User: The target is a gamma-glutamylcyclotransferase AIG2-like domain-containing protein from Cellulophaga.

Target sequence: MNTYLFSYGSLQEIEVQLKLYGRKLIGVKDSLQGYQISDEKVAALYPILIKATEKNSSVNGLVFQISAKELVVSDDYEGHEYHRIAITLTSGKKAWCYVKPQ

Starting nanobody, numbered sequentially along the chain: QVQLVESGGGLVQAGASLRLSCAASGSTFDNLRDVMGWYRQAPGKQRELVAAIDLSGGITNYADSVKGRFTISRDRAKNMVYLQMNSLKPEDTAVYYCNFKNLGRRSAEDSWGQGTQVTVSS

The two are predicted to dock like this:
Amino acid sequence: MNTYLFSYGSLQEIEVQLKLYGRKLIGVKDSLQGYQISDEKVAALYPILIKATEKNSSVNGLVFQISAKELVVSDDYEGHEYHRIAITLTSGKKAWCYVKPQ
Amino acid sequence: QVQLVESGGGLVQAGASLRLSCAASGSTFDNLRDVMGWYRQAPGKQRELVAAIDLSGGITNYADSVKGRFTISRDRAKNMVYLQMNSLKPEDTAVYYCNFKNLGRRSAEDSWGQGTQVTVSS
């Protein structure tokens, strides 16, 4: 069973994909309306997705089709700093997305 | 425990370049959530971020004050992290510290080197 994962961060990197999944993923450009990237970062590097305070804010990223096993691997990689939520992308595609808990 | 040793500091004139090195040991450095960075502390000021880099070198972050002048890089085979500092200014004078953070599930780590002095004279 396959699912979709929207990434705005390090899961877009090919080296990360190869190490986590053993394969290069095929990413399709998409965006998430109503969100923005925070000024704050995790470990001075990693982006934090937050609900937008301004109209028409969106976050660009890539959507990947992954297996159920690959989703479990993704959960381990994101660790306790992030959890996943269900979202609907601008394309209408339903996907998972990792966010920092508030 | 990760150990970090900085080198490459010194006294230079404004406009010069320096390259700082950080030798890292005591870990396998193969966790994708490992982050290396350079911080600096001038006399009487708080330690501030200069640059950070992830394991792959694909994600970097720079303080606004050094963008376009400083470049962070790493050599994974040698467990080295570098900071190339170009167009140095007197306000870059500080002790520069190498930092290692591990954001792994099982242990968080935040390790610091002893620092290397950089002094930029006008």
């Amino acid at each position: 069973m396959n699912t979709y994962l929207f990434s705005y961060g390090s899961l877009q990197e090919i080296e990360v994909q190869l190490k986590l999944y053993g394969r290069k993923l095929i990413g399709v450009k998409d965006s998430l309306q109503g969100y923005q990237i925070s000024d704050e970062k995790v470990a001075a590097l990693y982006p934090i997705l937050i609900k937008a305070t301004e109209k028409n804010s969106s976050v660009n990223g890539l959507v990947f089709q992954i297996s159920a096993k690959e989703l479990v691997v993704s959960d381990d990689y994101e660790g306790h700093e992030y959890h996943r939520i269900a979202i609907t992308l601008t394309s209408g595609k339903k996907a998972w997305c990792y966010v920092k808990p508030q | 425990q990760v150990q970090l040793v900085e080198s490459g500091g010194g006294l230079v004139q404004a406009g010069a370049s320096l390259r700082l090195s950080c030798a890292a040991s005591g870990s396998t450095f193969d966790n994708l959530r490992d982050v290396m960075g350079w911080y600096r502390q001038a006399p009487g000021k708080q330690r501030e971020l200069v640059a950070a880099i992830d394991l792959s070198g694909g994600i970097t972050n720079y303080a606004d004050s050094v963008k376009g002048r400083f470049t962070i890089s790493r050599d994974r085979a040698k467990n080295m992290v570098y900071l190339q500092m170009n167009s140095l200014k007197p306000e870059d004078t500080a002790v520069y510290y190498c930092n290692f953070k591990n954001l792994g599930r099982r242990s968080a780590e935040d390790s610091w080197g002893q620092g290397t002095q950089v002094t930029v004279s006008s």

All structures and binding outcomes here come from prediction rather than measurement.

The first variant changes the binder's leucine 32 to phenylalanine, in CDR1. The leucine rests against the target's Val16, Lys19, Leu20 and Tyr77. Is this predicted to bind better than the parent, the best design so far?

Model: No, they're on par in the prediction. The ring keeps those contacts except Val16, so extra bulk seems to add little. The starting design stays the parent.

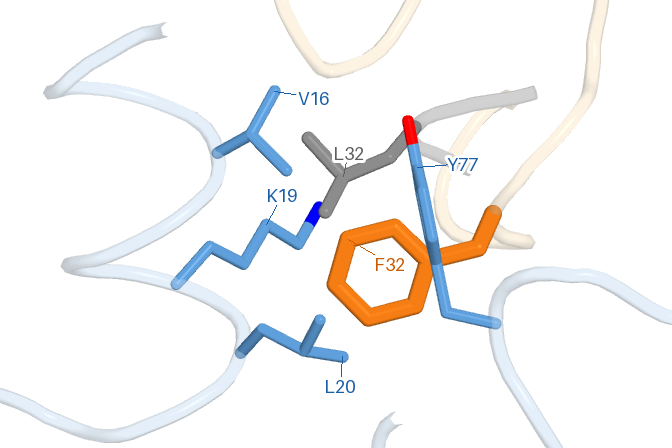
Leucine 32 to phenylalanine, with the old side chain gray, the new one orange, and target Val16, Lys19, Leu20 and Tyr77 blue. Throughout, dashed lines are the polar contacts of just the one model drawn; some don't hold up in repeat predictions, and the text doesn't count them.

User: In CDR3, Arg105 forms a salt bridge with target Asp76. Would I regret ordering arginine 105 to tryptophan?

Model: Not really; predicted binding is unchanged. Tryptophan only grazes Asp76, which suggests the salt bridge is dispensable in this parent.

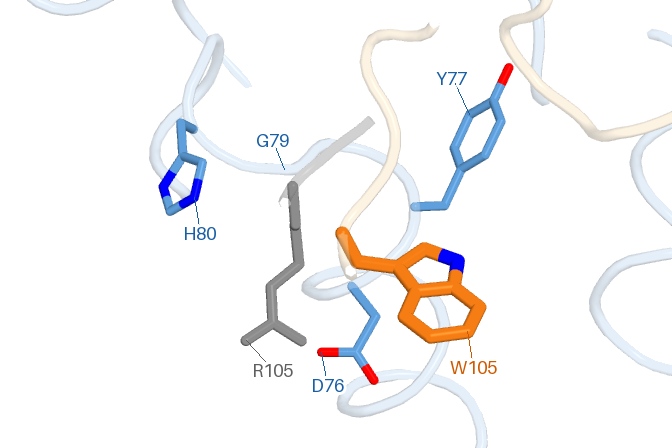
Arginine 105 to tryptophan, with target Asp76, Tyr77, Gly79 and His80.

User: How does valine 35 to threonine fare? This CDR1 valine sits against the target's Leu45 and Tyr46.

Model: It fares about equally in the model. Threonine keeps both contacts, probably because its branched shape is so close to valine's.

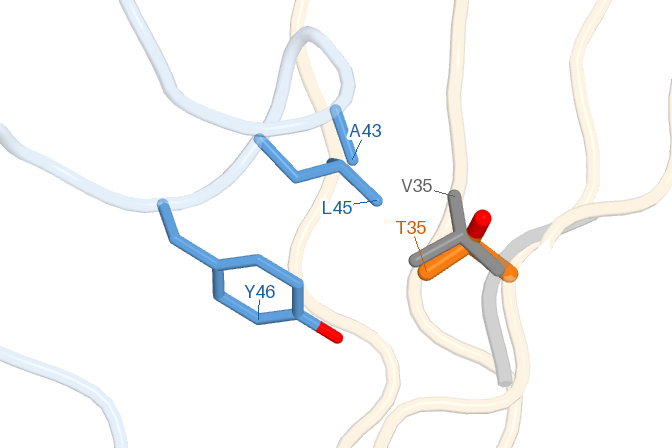
Valine 35 to threonine, beside target Ala43, Leu45 and Tyr46.

User: Leu103 in CDR3 touches target Ala43 and Tyr46. Does leucine 103 to tyrosine enhance predicted binding?

Model: No, it is essentially unaltered. Tyrosine keeps Ala43 and trades the target's Tyr46 for Val42 and Glu81, apparently an even exchange.

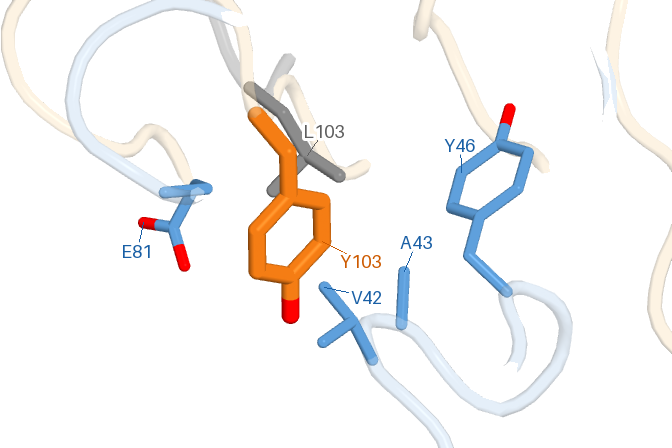
Leucine 103 to tyrosine, with target Val42, Ala43, Tyr46 and Glu81.

User: Asp54 in CDR2 lies against target Leu45, close to the like charge of Glu13. Does aspartate 54 to lysine make a better binder?

Model: No, the two are predicted to be on par. Lysine forms a salt bridge with Glu13 and touches target Tyr46, while the binder's Ser56 and Gly57 gain hydrogen bonds to Glu15. However, both position 54 and binder Ile59 lose Leu45, and Ile59 also leaves target Ser10. The lost packing may cancel the better charge match.

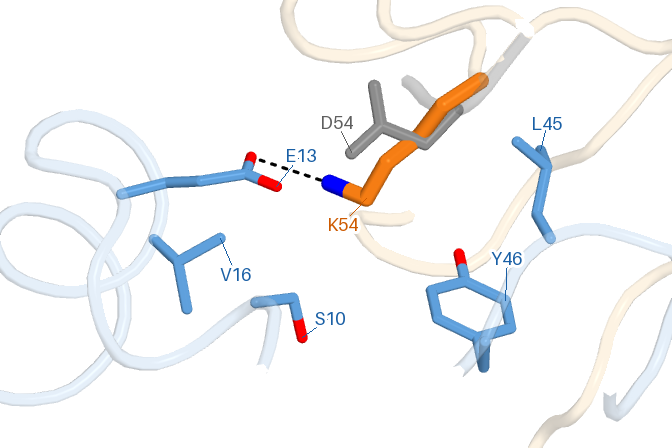
Aspartate 54 to lysine, with target Ser10, Glu13, Val16, Leu45 and Tyr46.

User: Is arginine 105 to lysine a mutation I'd regret, given the arginine's salt bridge to target Asp76?

Model: Not really; computed binding stays the same. Lysine preserves the positive charge and the bridge and also leans on Asp76, so it looks like a straightforward stand-in.

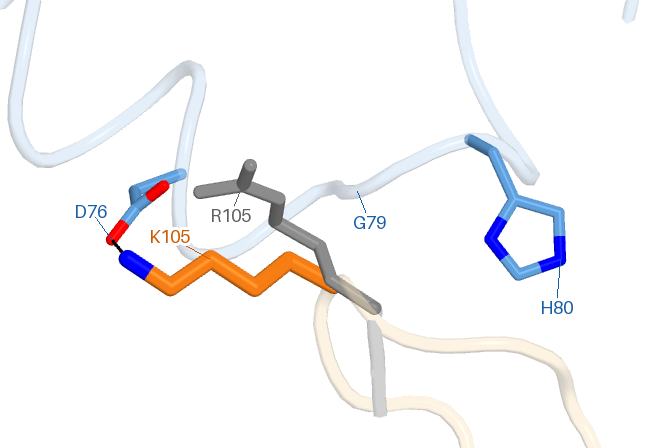
Arginine 105 to lysine, near target Asp76, Gly79 and His80.

User: How does leucine 32 to tyrosine compare? The leucine contacts target Val16, Lys19, Leu20 and Tyr77.

Model: It is predicted to do about as well as the parent. Tyrosine holds on to Leu20 and Tyr77 but loses Val16 and Lys19. The exact fit here seems to matter little.

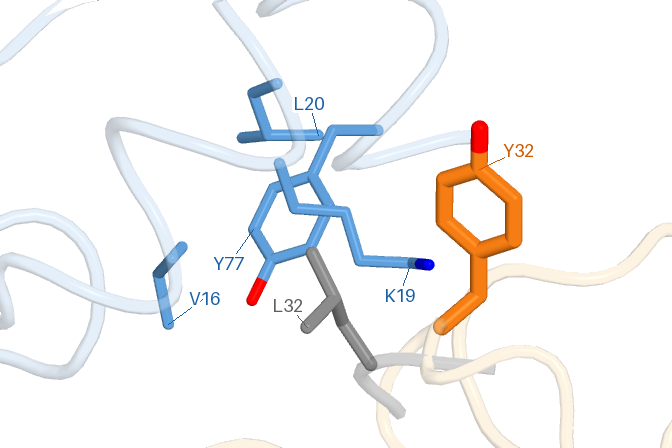
Leucine 32 to tyrosine, with target Val16, Lys19, Leu20 and Tyr77.

User: Is binding enhanced by arginine 105 to valine, at the position paired with target Asp76?

Model: No, it is essentially unaltered in the model. The short valine loses the salt bridge and only brushes target His80, another sign that this side chain contributes little.

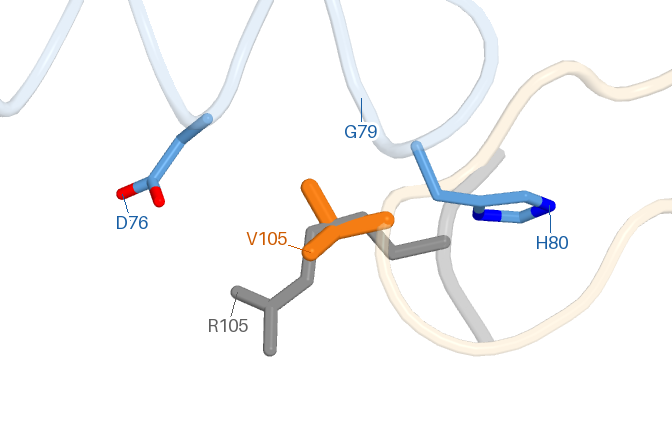
Arginine 105 to valine, near target Asp76, Gly79 and His80.

User: Does arginine 105 to leucine, replacing that same partner of target Asp76, beat the parent?

Model: No, the prediction puts them level. Leucine makes only glancing contact with the target's Asp76 and Gly79. Charged, aromatic and aliphatic residues all seem acceptable here.

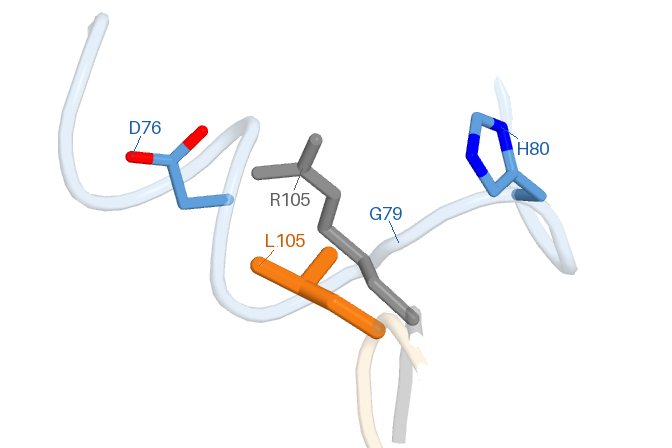
Arginine 105 to leucine, with target Asp76, Gly79 and His80.

User: Ser56 in CDR2 hydrogen-bonds to target Glu13. Would I regret serine 56 to threonine?

Model: Not really; expected binding is unchanged. Threonine also has a hydroxyl and keeps the bond. Its added contact with target Glu15 appears too minor to matter.

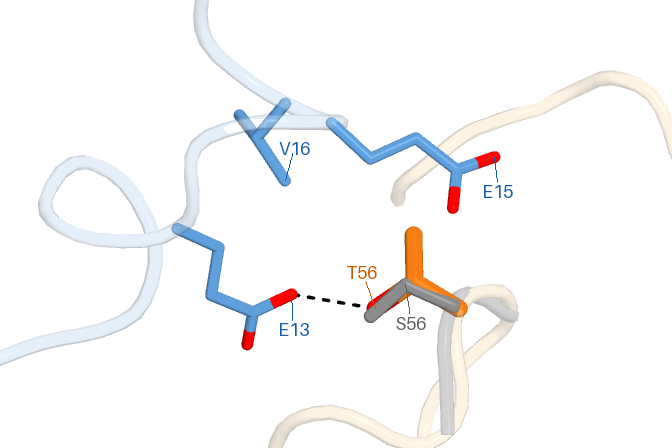
Serine 56 to threonine, beside target Glu13, Glu15 and Val16.

User: How does leucine 32 to alanine fare, where the leucine meets target Val16, Lys19, Leu20 and Tyr77?

Model: About equally, by prediction. Alanine still touches Lys19 and Tyr77, though neighboring binder Arg33 loses its hydrogen bond to the Tyr77 backbone. With small and large residues both tolerated, position 32 seems indifferent to size in this parent.

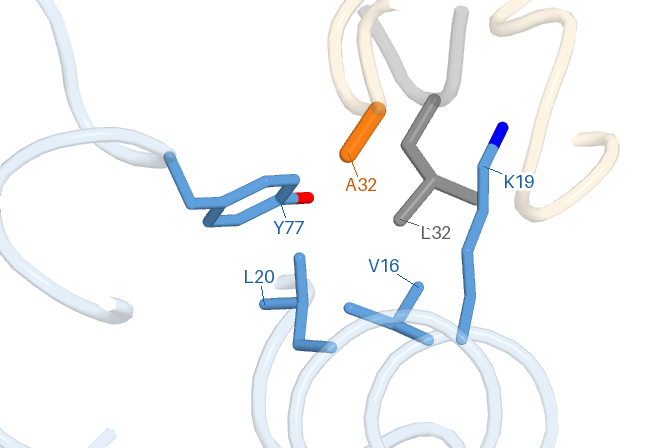
Leucine 32 to alanine, with target Val16, Lys19, Leu20 and Tyr77.

User: Ile53 in CDR2 only skims target Leu45. Does isoleucine 53 to valine enhance binding?

Model: No, modelled binding is much the same. Valine skims Leu45 too, so the missing carbon probably has little role at the interface.

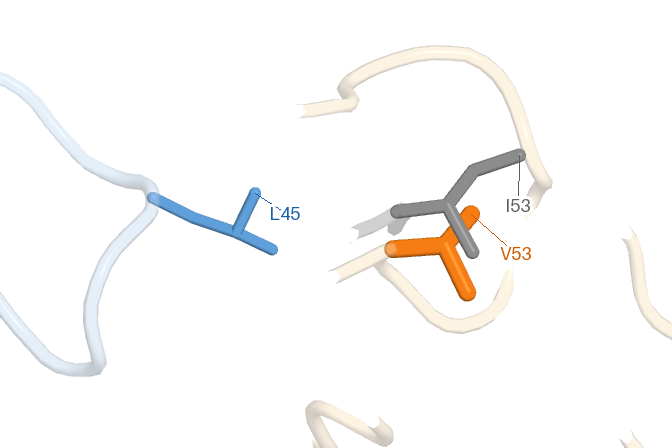
Isoleucine 53 to valine, near target Leu45.

User: Next door, Ala52 lightly touches target Ala44 and Leu45. Is the alanine 52 to methionine variant a better binder?

Model: No, they're predicted to be on par. Methionine reaches target Ala43 as well, but all its contacts stay faint, so the extra length apparently brings no snug fit.

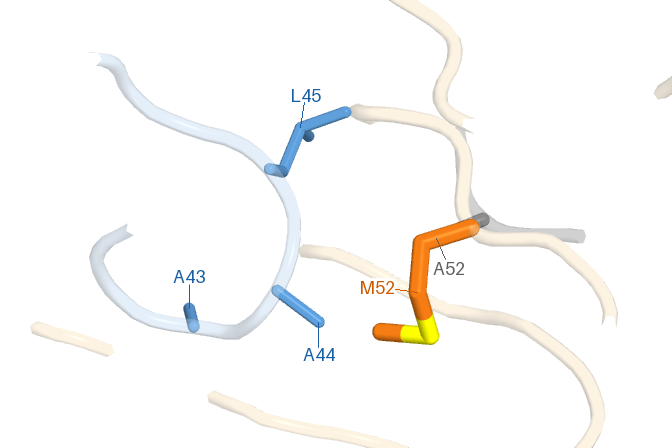
Alanine 52 to methionine, with target Ala43, Ala44 and Leu45.

User: Would I regret aspartate 54 to threonine? The aspartate sits on target Leu45, near the negative Glu13.

Model: No, it improves predicted binding, and this variant becomes the parent. Threonine removes the like-charge pairing and nestles against the target's Leu45 and Tyr46. CDR1 shifts too: binder Arg33 gives up its bond to the Tyr77 backbone, bonds through its own backbone to Tyr46 and meets Glu78, while Leu32 moves from Leu20 and Tyr77 to Glu15.

Lysine also removed the repulsion, without a gain. The likely advantage is therefore a compact, neutral side chain that suits the largely hydrophobic Leu45 and Tyr46 patch.

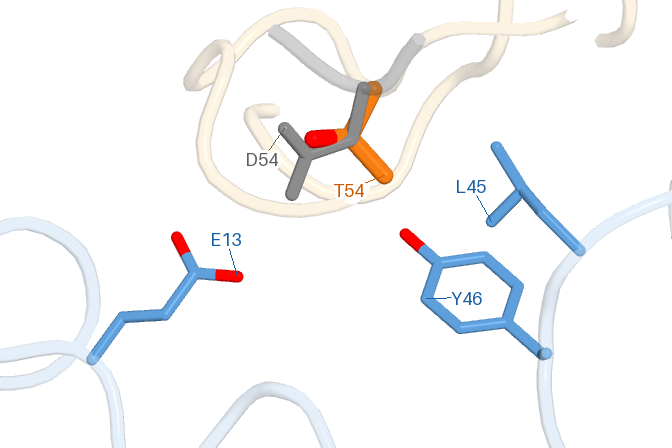
Aspartate 54 to threonine, with target Glu13, Leu45 and Tyr46.

User: In this parent, Ile59 of CDR2 lies against target Ser10, Leu45 and Tyr46. How does isoleucine 59 to tryptophan fare?

Model: About equally in the prediction, so the parent stays. Tryptophan covers the target's Gly9, Ser10, Glu13 and Leu45 and hydrogen-bonds to Glu13, but leaves Tyr46. Binder Arg33 also loses its salt bridge with Glu78, and CDR3 loses contacts with target His80, which may offset the gains.

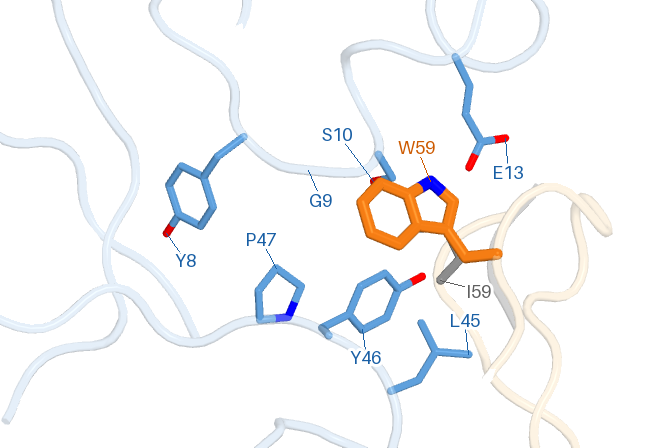
Isoleucine 59 to tryptophan, with target Tyr8, Gly9, Ser10, Glu13, Leu45, Tyr46 and Pro47.

User: The backbone of Gly104 in CDR3 hydrogen-bonds to target His80. Is binding enhanced by glycine 104 to lysine?

Model: No, computed binding is essentially unaltered. That bond disappears, along with binder Ser107's contact with His80, but lysine forms a salt bridge with target Asp76. One attachment plausibly replaces the other.

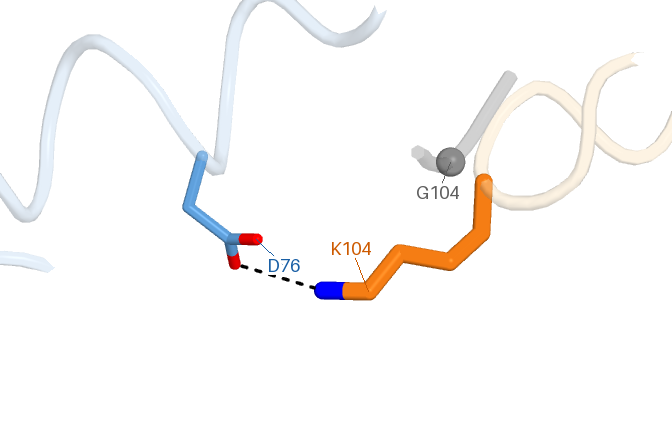
Glycine 104 to lysine, beside target Asp76.

User: Arg33 in CDR1 touches the target's Tyr46, Tyr77, Glu78 and Tyr82, with a salt bridge to Glu78 and a hydrogen bond from its backbone to Tyr46. Does arginine 33 to lysine make a better binder?

Model: Yes, it is predicted to be far better, and it becomes the parent, with Thr54 carried along. Lysine keeps the bridge, the backbone bond and all three tyrosines, losing only the packing against Glu78. Such similar contacts don't explain so large a gain. Possibly the slimmer lysine fits among the rings more easily than arginine's broad tip.

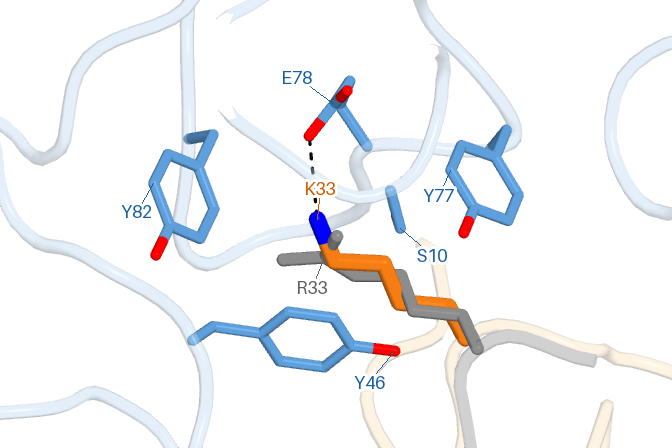
Arginine 33 to lysine, with target Ser10, Tyr46, Tyr77, Glu78 and Tyr82.

User: Leu32 now rests on target Glu15, Val16 and Lys19. Would I regret ordering leucine 32 to aspartate?

Model: Probably; predicted binding gets far worse, so the parent is kept. Aspartate forms a salt bridge with Lys19 but loses Glu15 and Val16. The binder's Asp30 and Ser56 lose their hydrogen bonds to Lys19 and Glu13, and Lys33 leaves target Tyr82, despite a new bond to the Glu78 backbone.

Even alanine was tolerated here, so the likely trouble is a negative charge near Glu15 and the nonpolar Val16. Alanine was tried in an earlier parent, though, so the leucine itself may matter more now.

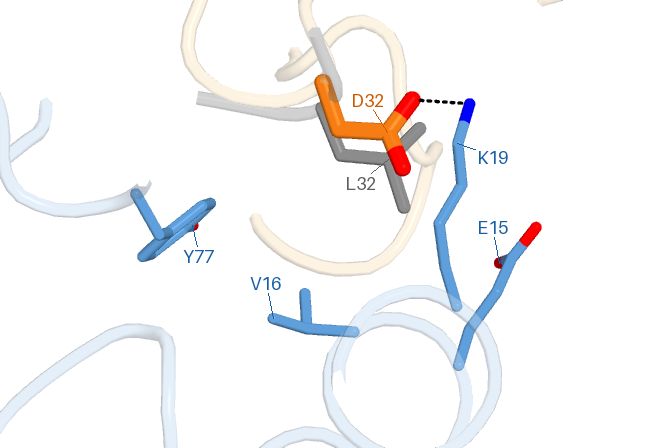
Leucine 32 to aspartate, with target Glu15, Val16, Lys19 and Tyr77.

User: How does glycine 104 to serine fare? The glycine's backbone now makes hydrogen bonds with target His80, including to its backbone.

Model: It fares worse in the prediction and is not carried forward. Serine has no lasting contact with the target. Binder Arg105 loses Asp76 and Ser107 loses His80, although Arg106 now touches that histidine. Glycine may permit a loop shape that reaches His80. Lysine lost that hold too, in the previous parent, but had a salt bridge to compensate, which serine cannot make.

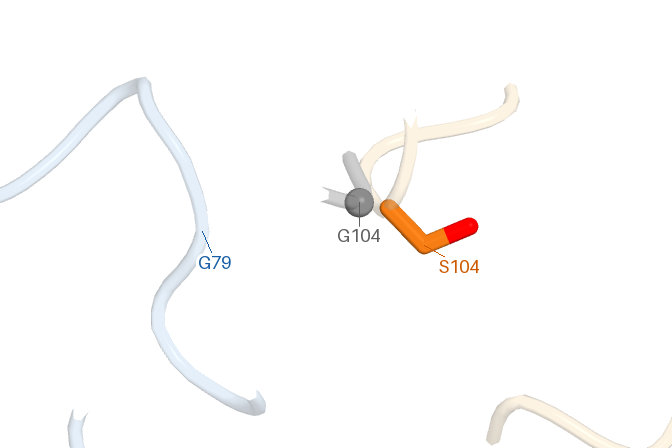
Glycine 104 to serine, near target Gly79.

User: Which design comes out best overall?

Model: The one combining aspartate 54 to threonine with arginine 33 to lysine. It is predicted to bind far better than the starting nanobody, with moderate confidence in the modelled interface.

Final sequence: QVQLVESGGGLVQAGASLRLSCAASGSTFDNLKDVMGWYRQAPGKQRELVAAITLSGGITNYADSVKGRFTISRDRAKNMVYLQMNSLKPEDTAVYYCNFKNLGRRSAEDSWGQGTQVTVSS

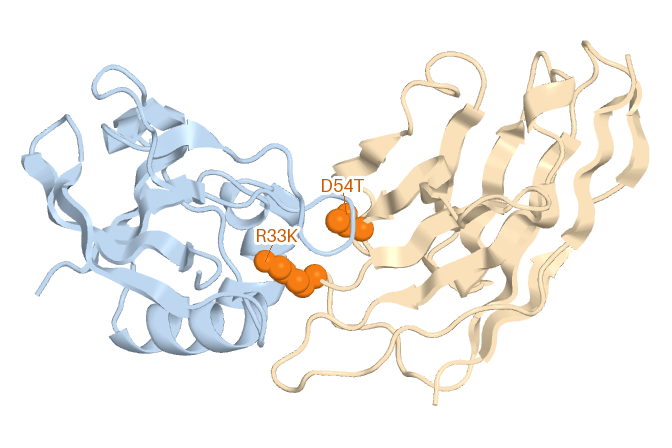
The final complex, with the target pale blue, the binder pale orange and the side chains that differ from the start as orange spheres.

User: What does this target want from a binder?

Model: The predictions favor lysine at binder position 33, lying among the target's Tyr46, Tyr77 and Tyr82 and pairing with Glu78. At 54 they favor compact, neutral threonine against Leu45 and Tyr46, a patch that the binder's Val35 and Ile59 also cover.

Around that core, they support an uncharged residue such as leucine at 32, beside target Val16 and Lys19, and glycine at 104, whose backbone holds target His80. Either serine or threonine at 56 can bond to target Glu13. Positions 52, 53, 103 and especially 105 look permissive, at least in the starting design.

The predictions argue against aspartate at 32 or 54, both near target glutamates, and against serine at 104. Extra bulk brings no computed gain, and neither does a new salt bridge that comes at the cost of existing packing or hydrogen bonds.